Designing a minibinder against SsrA-binding protein

Target, SsrA-binding protein from candidate-phyla bacteria: MKKLVNKNRRAFYDYEIGDRYEAGMSLFGSEIKSIREGRVTLRGSFISIQGGEAFWKSGLIQPWEHMKQGTGHEDRRDRKLLLHKKELKKIIKAMDERGATIVPLALVLVRGRAKLQIAIAKGKKQYDKRHDLKEKDVKRRELAGSIRL

Starting binder, 94 residues: SDFFGENDPFSKEEYKEMFDKIYDILKEAYKKQGVSDKEFDKQFKDIEKVFLKLFKEDPKSLIEYLEDLAKEGTEYESVFLKLINVLKDFLGLN

Structure prediction before any mutation:
Amino acid sequence: MKKLVNKNRRAFYDYEIGDRYEAGMSLFGSEIKSIREGRVTLRGSFISIQGGEAFWKSGLIQPWEHMKQGTGHEDRRDRKLLLHKKELKKIIKAMDERGATIVPLALVLVRGRAKLQIAIAKGKKQYDKRHDLKEKDVKRRELAGSIRL
Amino acid sequence: SDFFGENDPFSKEEYKEMFDKIYDILKEAYKKQGVSDKEFDKQFKDIEKVFLKLFKEDPKSLIEYLEDLAKEGTEYESVFLKLINVLKDFLGLN
């Protein structure tokens, strides 16, 4: 059974979300404990490719409550993602050829193992705003017409 | 998967939660205008369709449209600000 730990809803505001993947992670025992307590933040983190491997960068897993400083884990350390080679190839191609960003969408627990759901993403385009001026006026009026206050 | 809707970044449960909040805000406002609960429920079906359509197309634009309505300076400014806050909470912008 999957248990949701954290969800990065902001990503859907900032990006057009494309293909999605579910990655394993190389984690310390202290990190798994903090994840089970929900002490995770995805917002502001990203995925990078280093040496042909994927890493979750700037993801926050808070220190375990009973650990002294320097005896558990660094809270924002890079964490290696475990992906199939064909998935990794698609991600690398998207980043290299289309300038795509890879963003985390959710962290889940599956039978006690942490999985990170990630997506190929592109920033939203500015030219759609200028083209949409006439359509935006129509849609604004449609909204105002439905809410008759 | 279980935390996202089919071809959608949000689940059916998440949409229900959001629209339950929108319903409560608008029901209170319509009640002050003297609209019965039965009549409001009928009108809300149309409101929900328009909100959902615009949200799925571009949630940023939906927030902008509500901001424009709030800026019109009517006695309902607070209603539109509450709706904006619901959308921002749902999107993780607050």

The site has two main regions. Target K7, R9, F12, Y13 and nearby strands meet mostly the ends of the four-helix binder's chain. The target's C-terminal helix and tail offer basic K136, K139 and R140, then hydrophobic L143, I147 and L149, to the binder's helices.

All structures and outcomes here come from computer prediction, and none is measured. Each mutant swaps binder residues in the incumbent, the best design so far, and is compared with it.

Q: What does Y30L, in helix 1, do?

A: It is predicted to weaken binding. Binder Y30 hydrogen-bonds to the backbone of target R148 and rests against target L149. Leucine's side chain cannot make that bond, a plausible cause, though the mutant cannot be placed reliably.

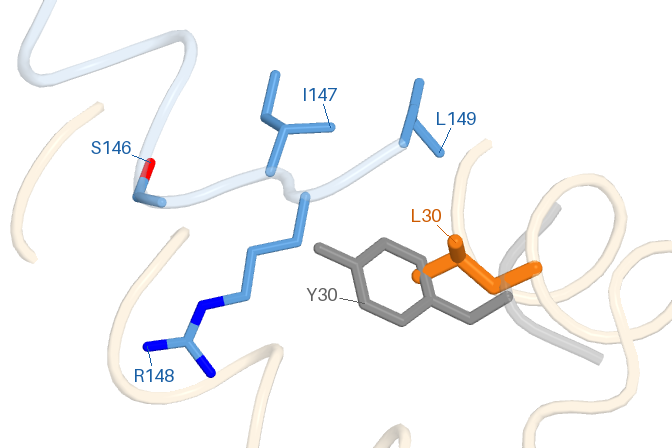
Y30L beside target S146 to L149, with the old side chain gray, the new one orange and target residues blue. Here and below, any dashes link polar atoms that lie close in one sampled model; the text goes by what most predictions agree on, which may be fewer bonds.

Q: How does I47H+L93Y, in helix 2 and the closing loop, fare?

A: The pair is predicted to be harmful. In the incumbent, I47 touches target S146, and L93 lies against target R10 and Y13. More polar rings may fit poorly, but the new arrangement is uncertain and neither swap is isolated.

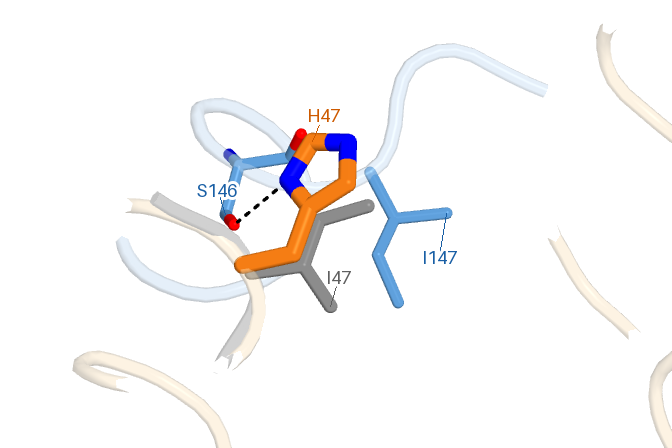
I47H with target S146 and I147.

Q: What follows from P59V+Y65I, both in helix 3?

A: This mutant is predicted to bind more tightly and becomes the incumbent. Valine reaches target Y13, where proline has no steady contact. Isoleucine keeps tyrosine's contacts with target K136, K139 and R140 but gives up L143. The salt bridge to target K139 passes from binder E57 to D58. The added hydrophobic contact may help, though the credit belongs to the pair.

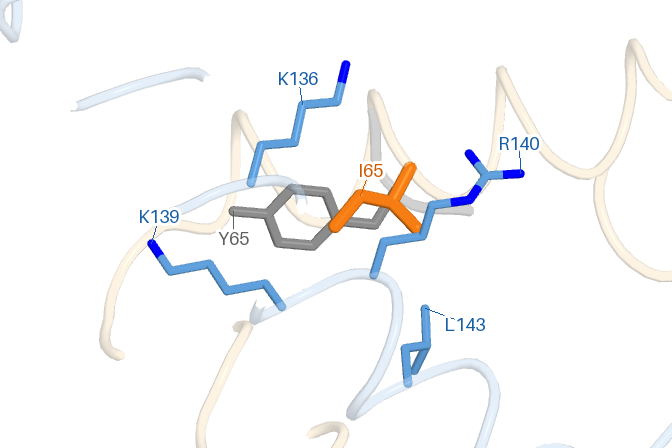
Y65I with target K136, K139, R140 and L143.

Q: What about N94D, at the binder's C-terminus?

A: It is predicted to be harmless, and is not kept. Asparagine only grazes target R43, and aspartate forms no lasting contact despite its complementary charge.

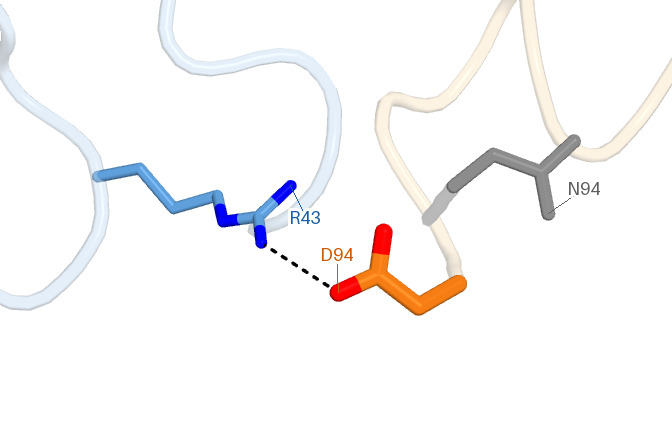
N94D near target R43, with the old binder laid onto the new pose.

Q: How does L69W, in helix 3, compare?

A: Predicted binding is about the same, so the incumbent stays. Leucine merely brushes target R140 and L143, whereas tryptophan settles against target L143 and A144. Meanwhile binder L66 loses target L143, and binder E72 loses its salt bridge to target R140, so gains and losses may cancel.

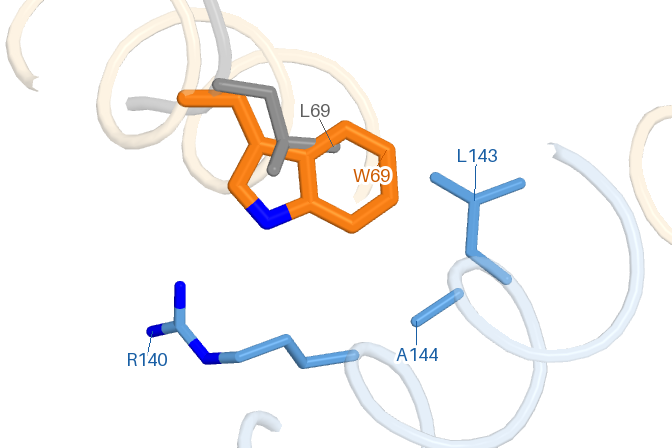
L69W with target R140, L143 and A144.

Q: What happens with A29L+I65E, in helices 1 and 3?

A: Weaker binding is predicted, with no dependable pose. Binder A29 sits against target L149, and binder I65 against target K136, K139 and R140. Glutamate looks suited to those basic residues, but their long carbon stems may prefer a hydrophobic partner. Crowding by the new leucine is also possible.

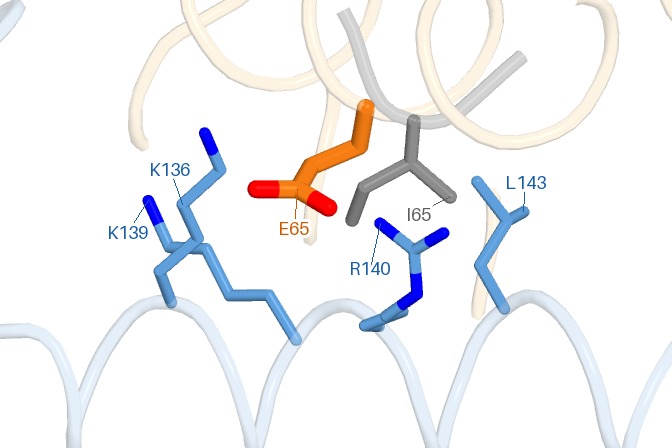
I65E with target K136, K139, R140 and L143.

Q: What is the effect of Y30H+E57V, in helices 1 and 2?

A: The pair is predicted to be harmless and is set aside. Histidine still touches target L149, and its hydrogen bond goes to the backbone of target I147 instead of R148. Taken with Y30L, this suggests that position 30 favors a ring able to hydrogen-bond. Valine gives up only glutamate's faint contact with target K139.

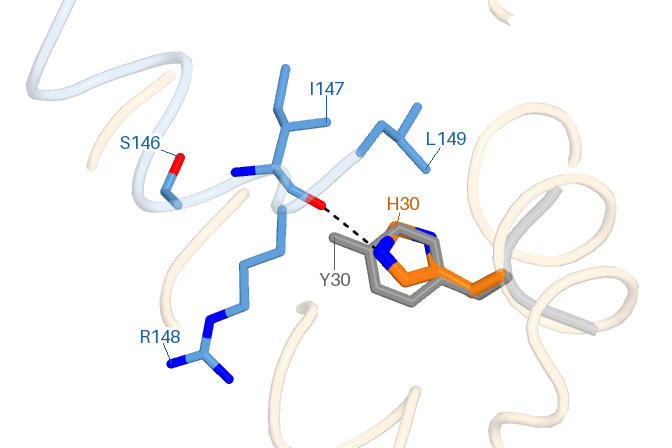
Y30H with target S146, I147, R148 and L149.

Q: And L54V, in helix 2?

A: Little change in binding is predicted, and leucine stays. The shorter valine retains target K139 but no longer reaches target L143, perhaps tolerably because other binder residues also cover it.

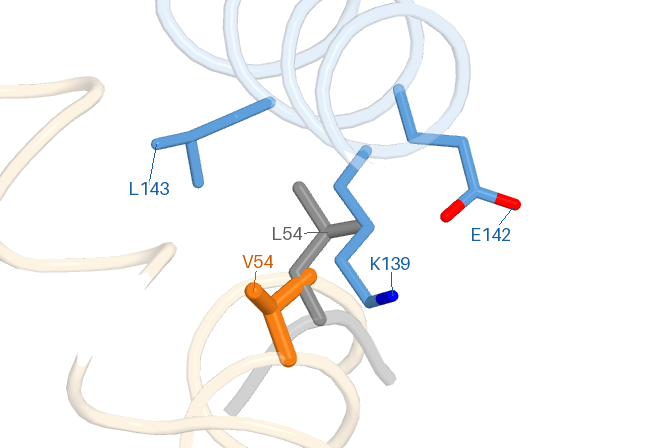
L54V with target K139, E142 and L143.

Q: How does E64K+F90K, in helices 3 and 4, turn out?

A: It is predicted to bind more weakly. Binder E64 forms a salt bridge with target K136, and the backbone of binder F90 hydrogen-bonds to target R9. Lysines near these basic residues probably cause repulsion, although the mutant's own contacts are unresolved.

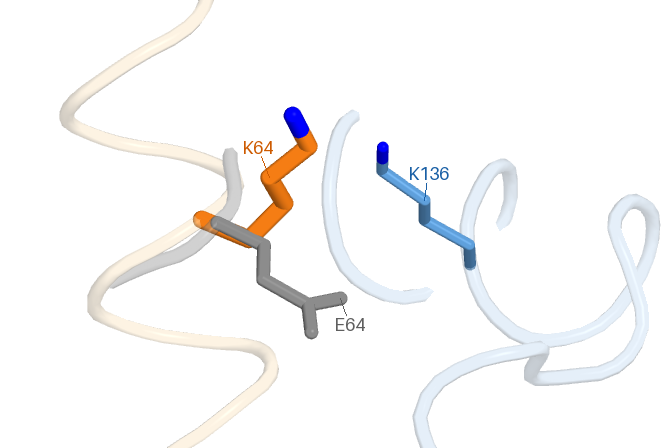
E64K with target K136.

Q: What does Q43R do in helix 2?

A: The swap is predicted to be harmless and is not adopted. Glutamine hardly meets target R148, while arginine puts a like charge near it. A contact gained between binder F80 and target I147 may offset any repulsion.

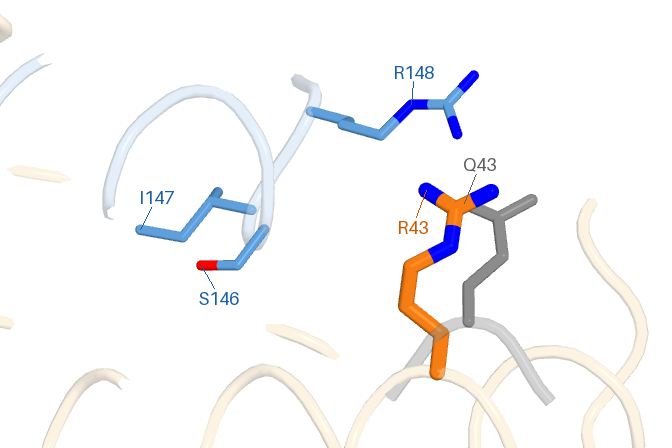
Q43R with target S146, I147 and R148.

Q: Where does I65W, in helix 3, leave the design?

A: It is predicted to bind about as tightly, so isoleucine remains. Tryptophan keeps target K136, K139 and R140 and adds L143, while binder V50 loses that same leucine and binder I47 loses target I147. Position 65 appears to accept hydrophobic side chains of quite different sizes.

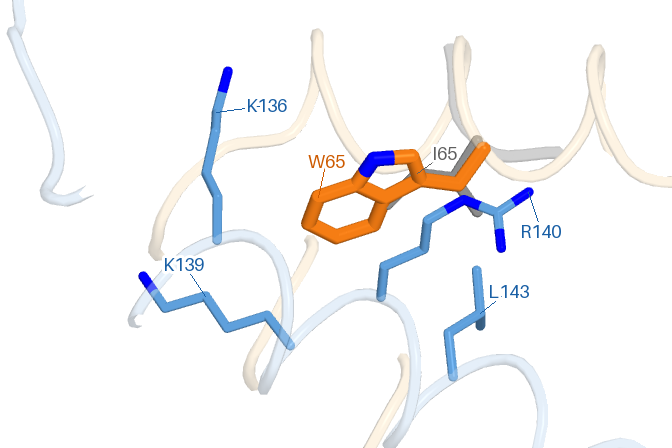
I65W with target K136, K139, R140 and L143.

Q: What comes of E14M+D58Q, in helix 1 and the loop before helix 3?

A: Binding is predicted to be far weaker, and the binder's placement becomes uncertain. Both swaps remove salt-bridging acids: E14 pairs with target K7 and R9, and D58 with target K139. Lost charge pairing is the likely cause, though each swap's share is unknown.

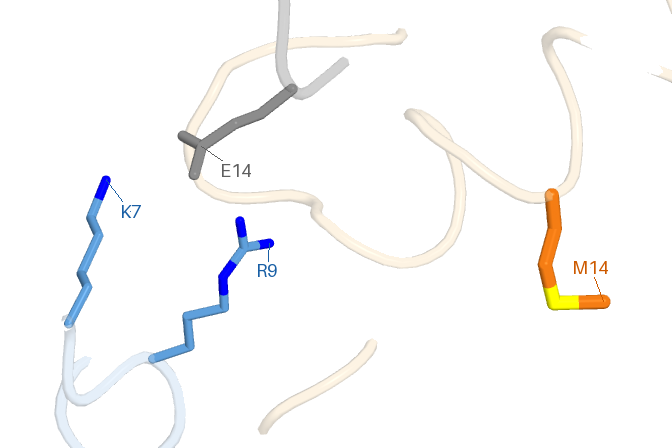
E14M near target K7 and R9, with the mutant laid onto the earlier design's pose.

Q: How does S61Q+E64D, within helix 3, fare?

A: The pair is predicted to be helpful and is carried forward. Serine scarcely reaches target K139, but the longer glutamine hydrogen-bonds to it and lies against target K136. Aspartate preserves the salt bridge to target K136, and binder E57 replaces D58 in pairing with target K139. Glutamine's reach may contribute, but neither swap is tested alone.

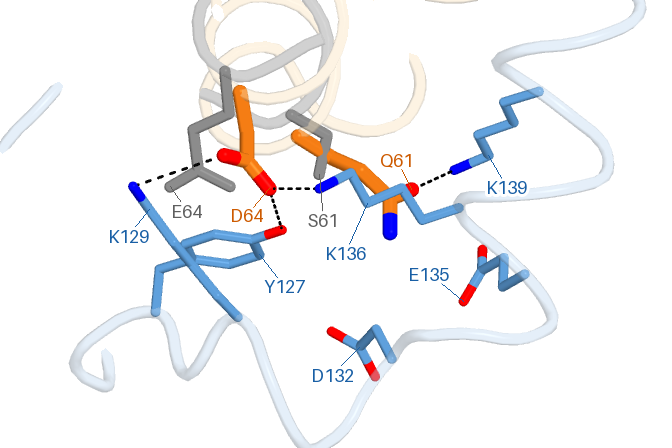
S61Q+E64D with target Y127, K129, D132, E135, K136 and K139.

Q: What about L69D+L91E, in helices 3 and 4?

A: This mutant is predicted to bind much more weakly and has no trustworthy pose. Binder L69 has little target contact, while binder L91 leans on target Y13 and shares a backbone hydrogen bond with target R10. Replacing leucines with acids may disturb that patch or the binder's own core.

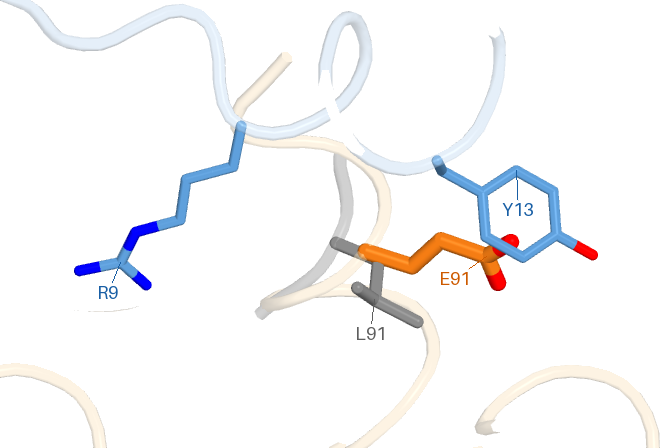
L91E near target R9 and Y13, with the mutant laid onto the earlier design's pose.

Q: What does P9F do in the opening loop?

A: It is predicted to bind far more tightly and becomes the incumbent. Proline touches target F12 and makes a backbone hydrogen bond to target K7. Phenylalanine keeps both and also nestles against target K7, R9, I17 and L105. Binder F10, F55 and V59 gain contact with target F12 as binder F4 loses it, and binder L91 leaves target Y13. The ring probably fills a hydrophobic patch that proline leaves largely uncovered.

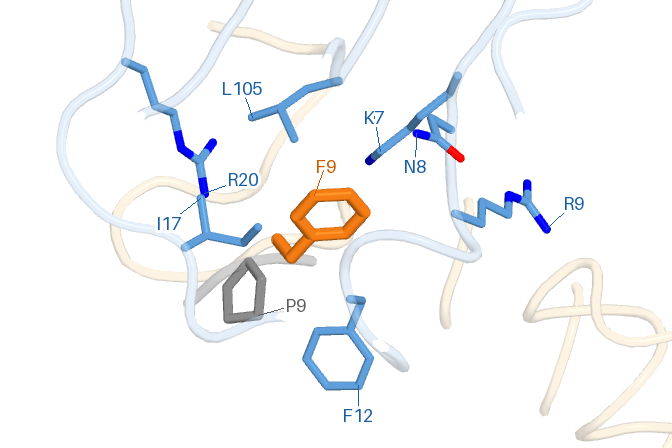
P9F with target K7, N8, R9, F12, I17, R20 and L105.

Q: What happens with F51E+L93R, in helix 2 and the closing loop?

A: The pair is predicted to be very harmful, leaving the new contacts unclear. Binder F51 only skims target L143, so glutamate may instead upset the binder's internal packing. Arginine replaces a leucine that lies against target R10 and Y13, and may be repelled there.

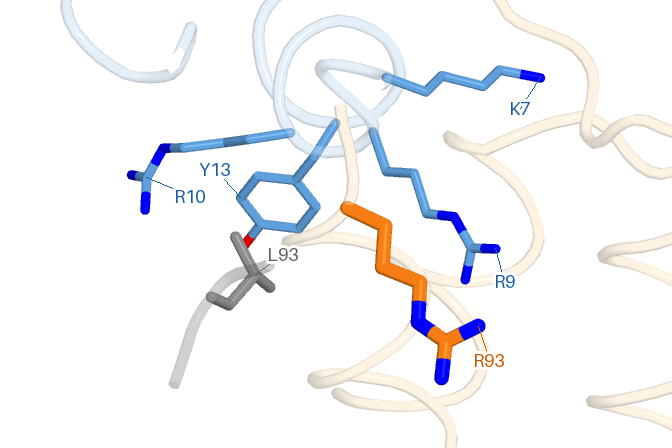
L93R near target K7, R9, R10 and Y13, with the mutant laid onto the earlier design's pose.

Q: How does K60I+E72Q, both in helix 3, compare?

A: Much weaker binding is predicted. Binder K60 lies along target Y13, and binder E72 forms a salt bridge with target R140. Branched isoleucine may fit the ring poorly, and glutamine lacks the charge, but without a reliable structure both explanations are tentative.

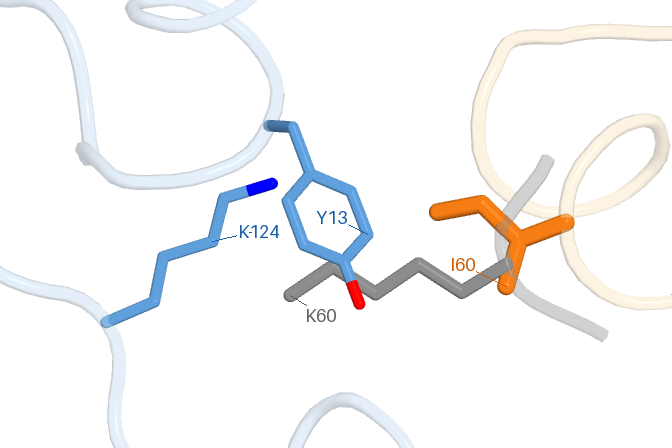
K60I with target Y13 and K124.

Q: What is the effect of E14Y, in helix 1?

A: It is predicted to bind far more weakly. Tyrosine still touches target K7 and R9, adds target F12, L105 and A106, and hydrogen-bonds to that leucine's backbone. However, glutamate's salt bridges to target K7 and R9 vanish, and binder F9 loses its hold on both. The new contacts apparently cannot replace these, consistent with the E14M+D58Q result.

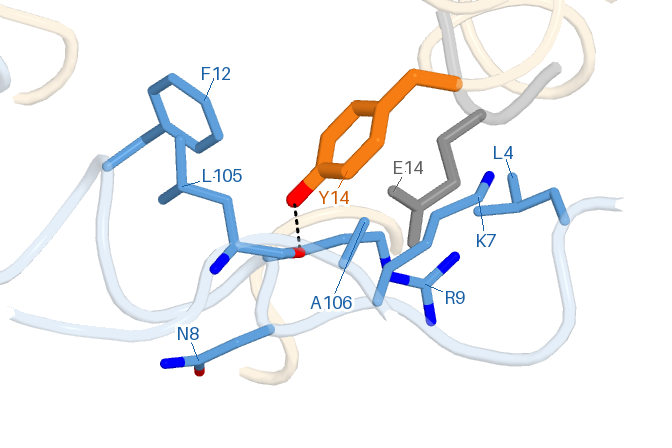
E14Y near target L4, K7, N8, R9, F12, L105 and A106, with the old binder laid onto the new pose.

The best design carries P9F+P59V+S61Q+E64D+Y65I and is predicted to bind far more tightly than the start, with a confidently modelled interface.

Final binder: SDFFGENDFFSKEEYKEMFDKIYDILKEAYKKQGVSDKEFDKQFKDIEKVFLKLFKEDVKQLIDILEDLAKEGTEYESVFLKLINVLKDFLGLN

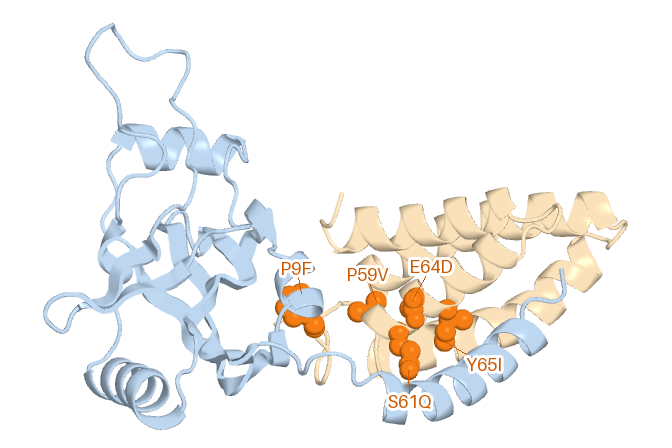
The final complex, with the target pale blue, the binder pale orange and side chains that differ from the start as orange spheres.

Around target K7, R9, F12 and Y13, the predictions favor phenylalanine at binder position 9 and glutamate at 14, the clearest lessons from single swaps. Binder F3, F4, F10, F55, V59, L91 and L93 supply the surrounding hydrophobic contacts.

Along the target's basic helix, they favor acids at binder positions 64 and 72, a long hydrogen-bonding side chain at 61 and a hydrophobic one at 65, though this evidence comes mostly from paired swaps. At the target's tail, they favor tyrosine or histidine at binder position 30.

The predictions argue against neutralizing or reversing key salt-bridging acids, and against putting charges in place of hydrophobic residues. Extra contact alone is not enough, since larger rings that displace existing interactions bring no predicted gain at binder positions 65 and 69, and a large predicted loss at 14.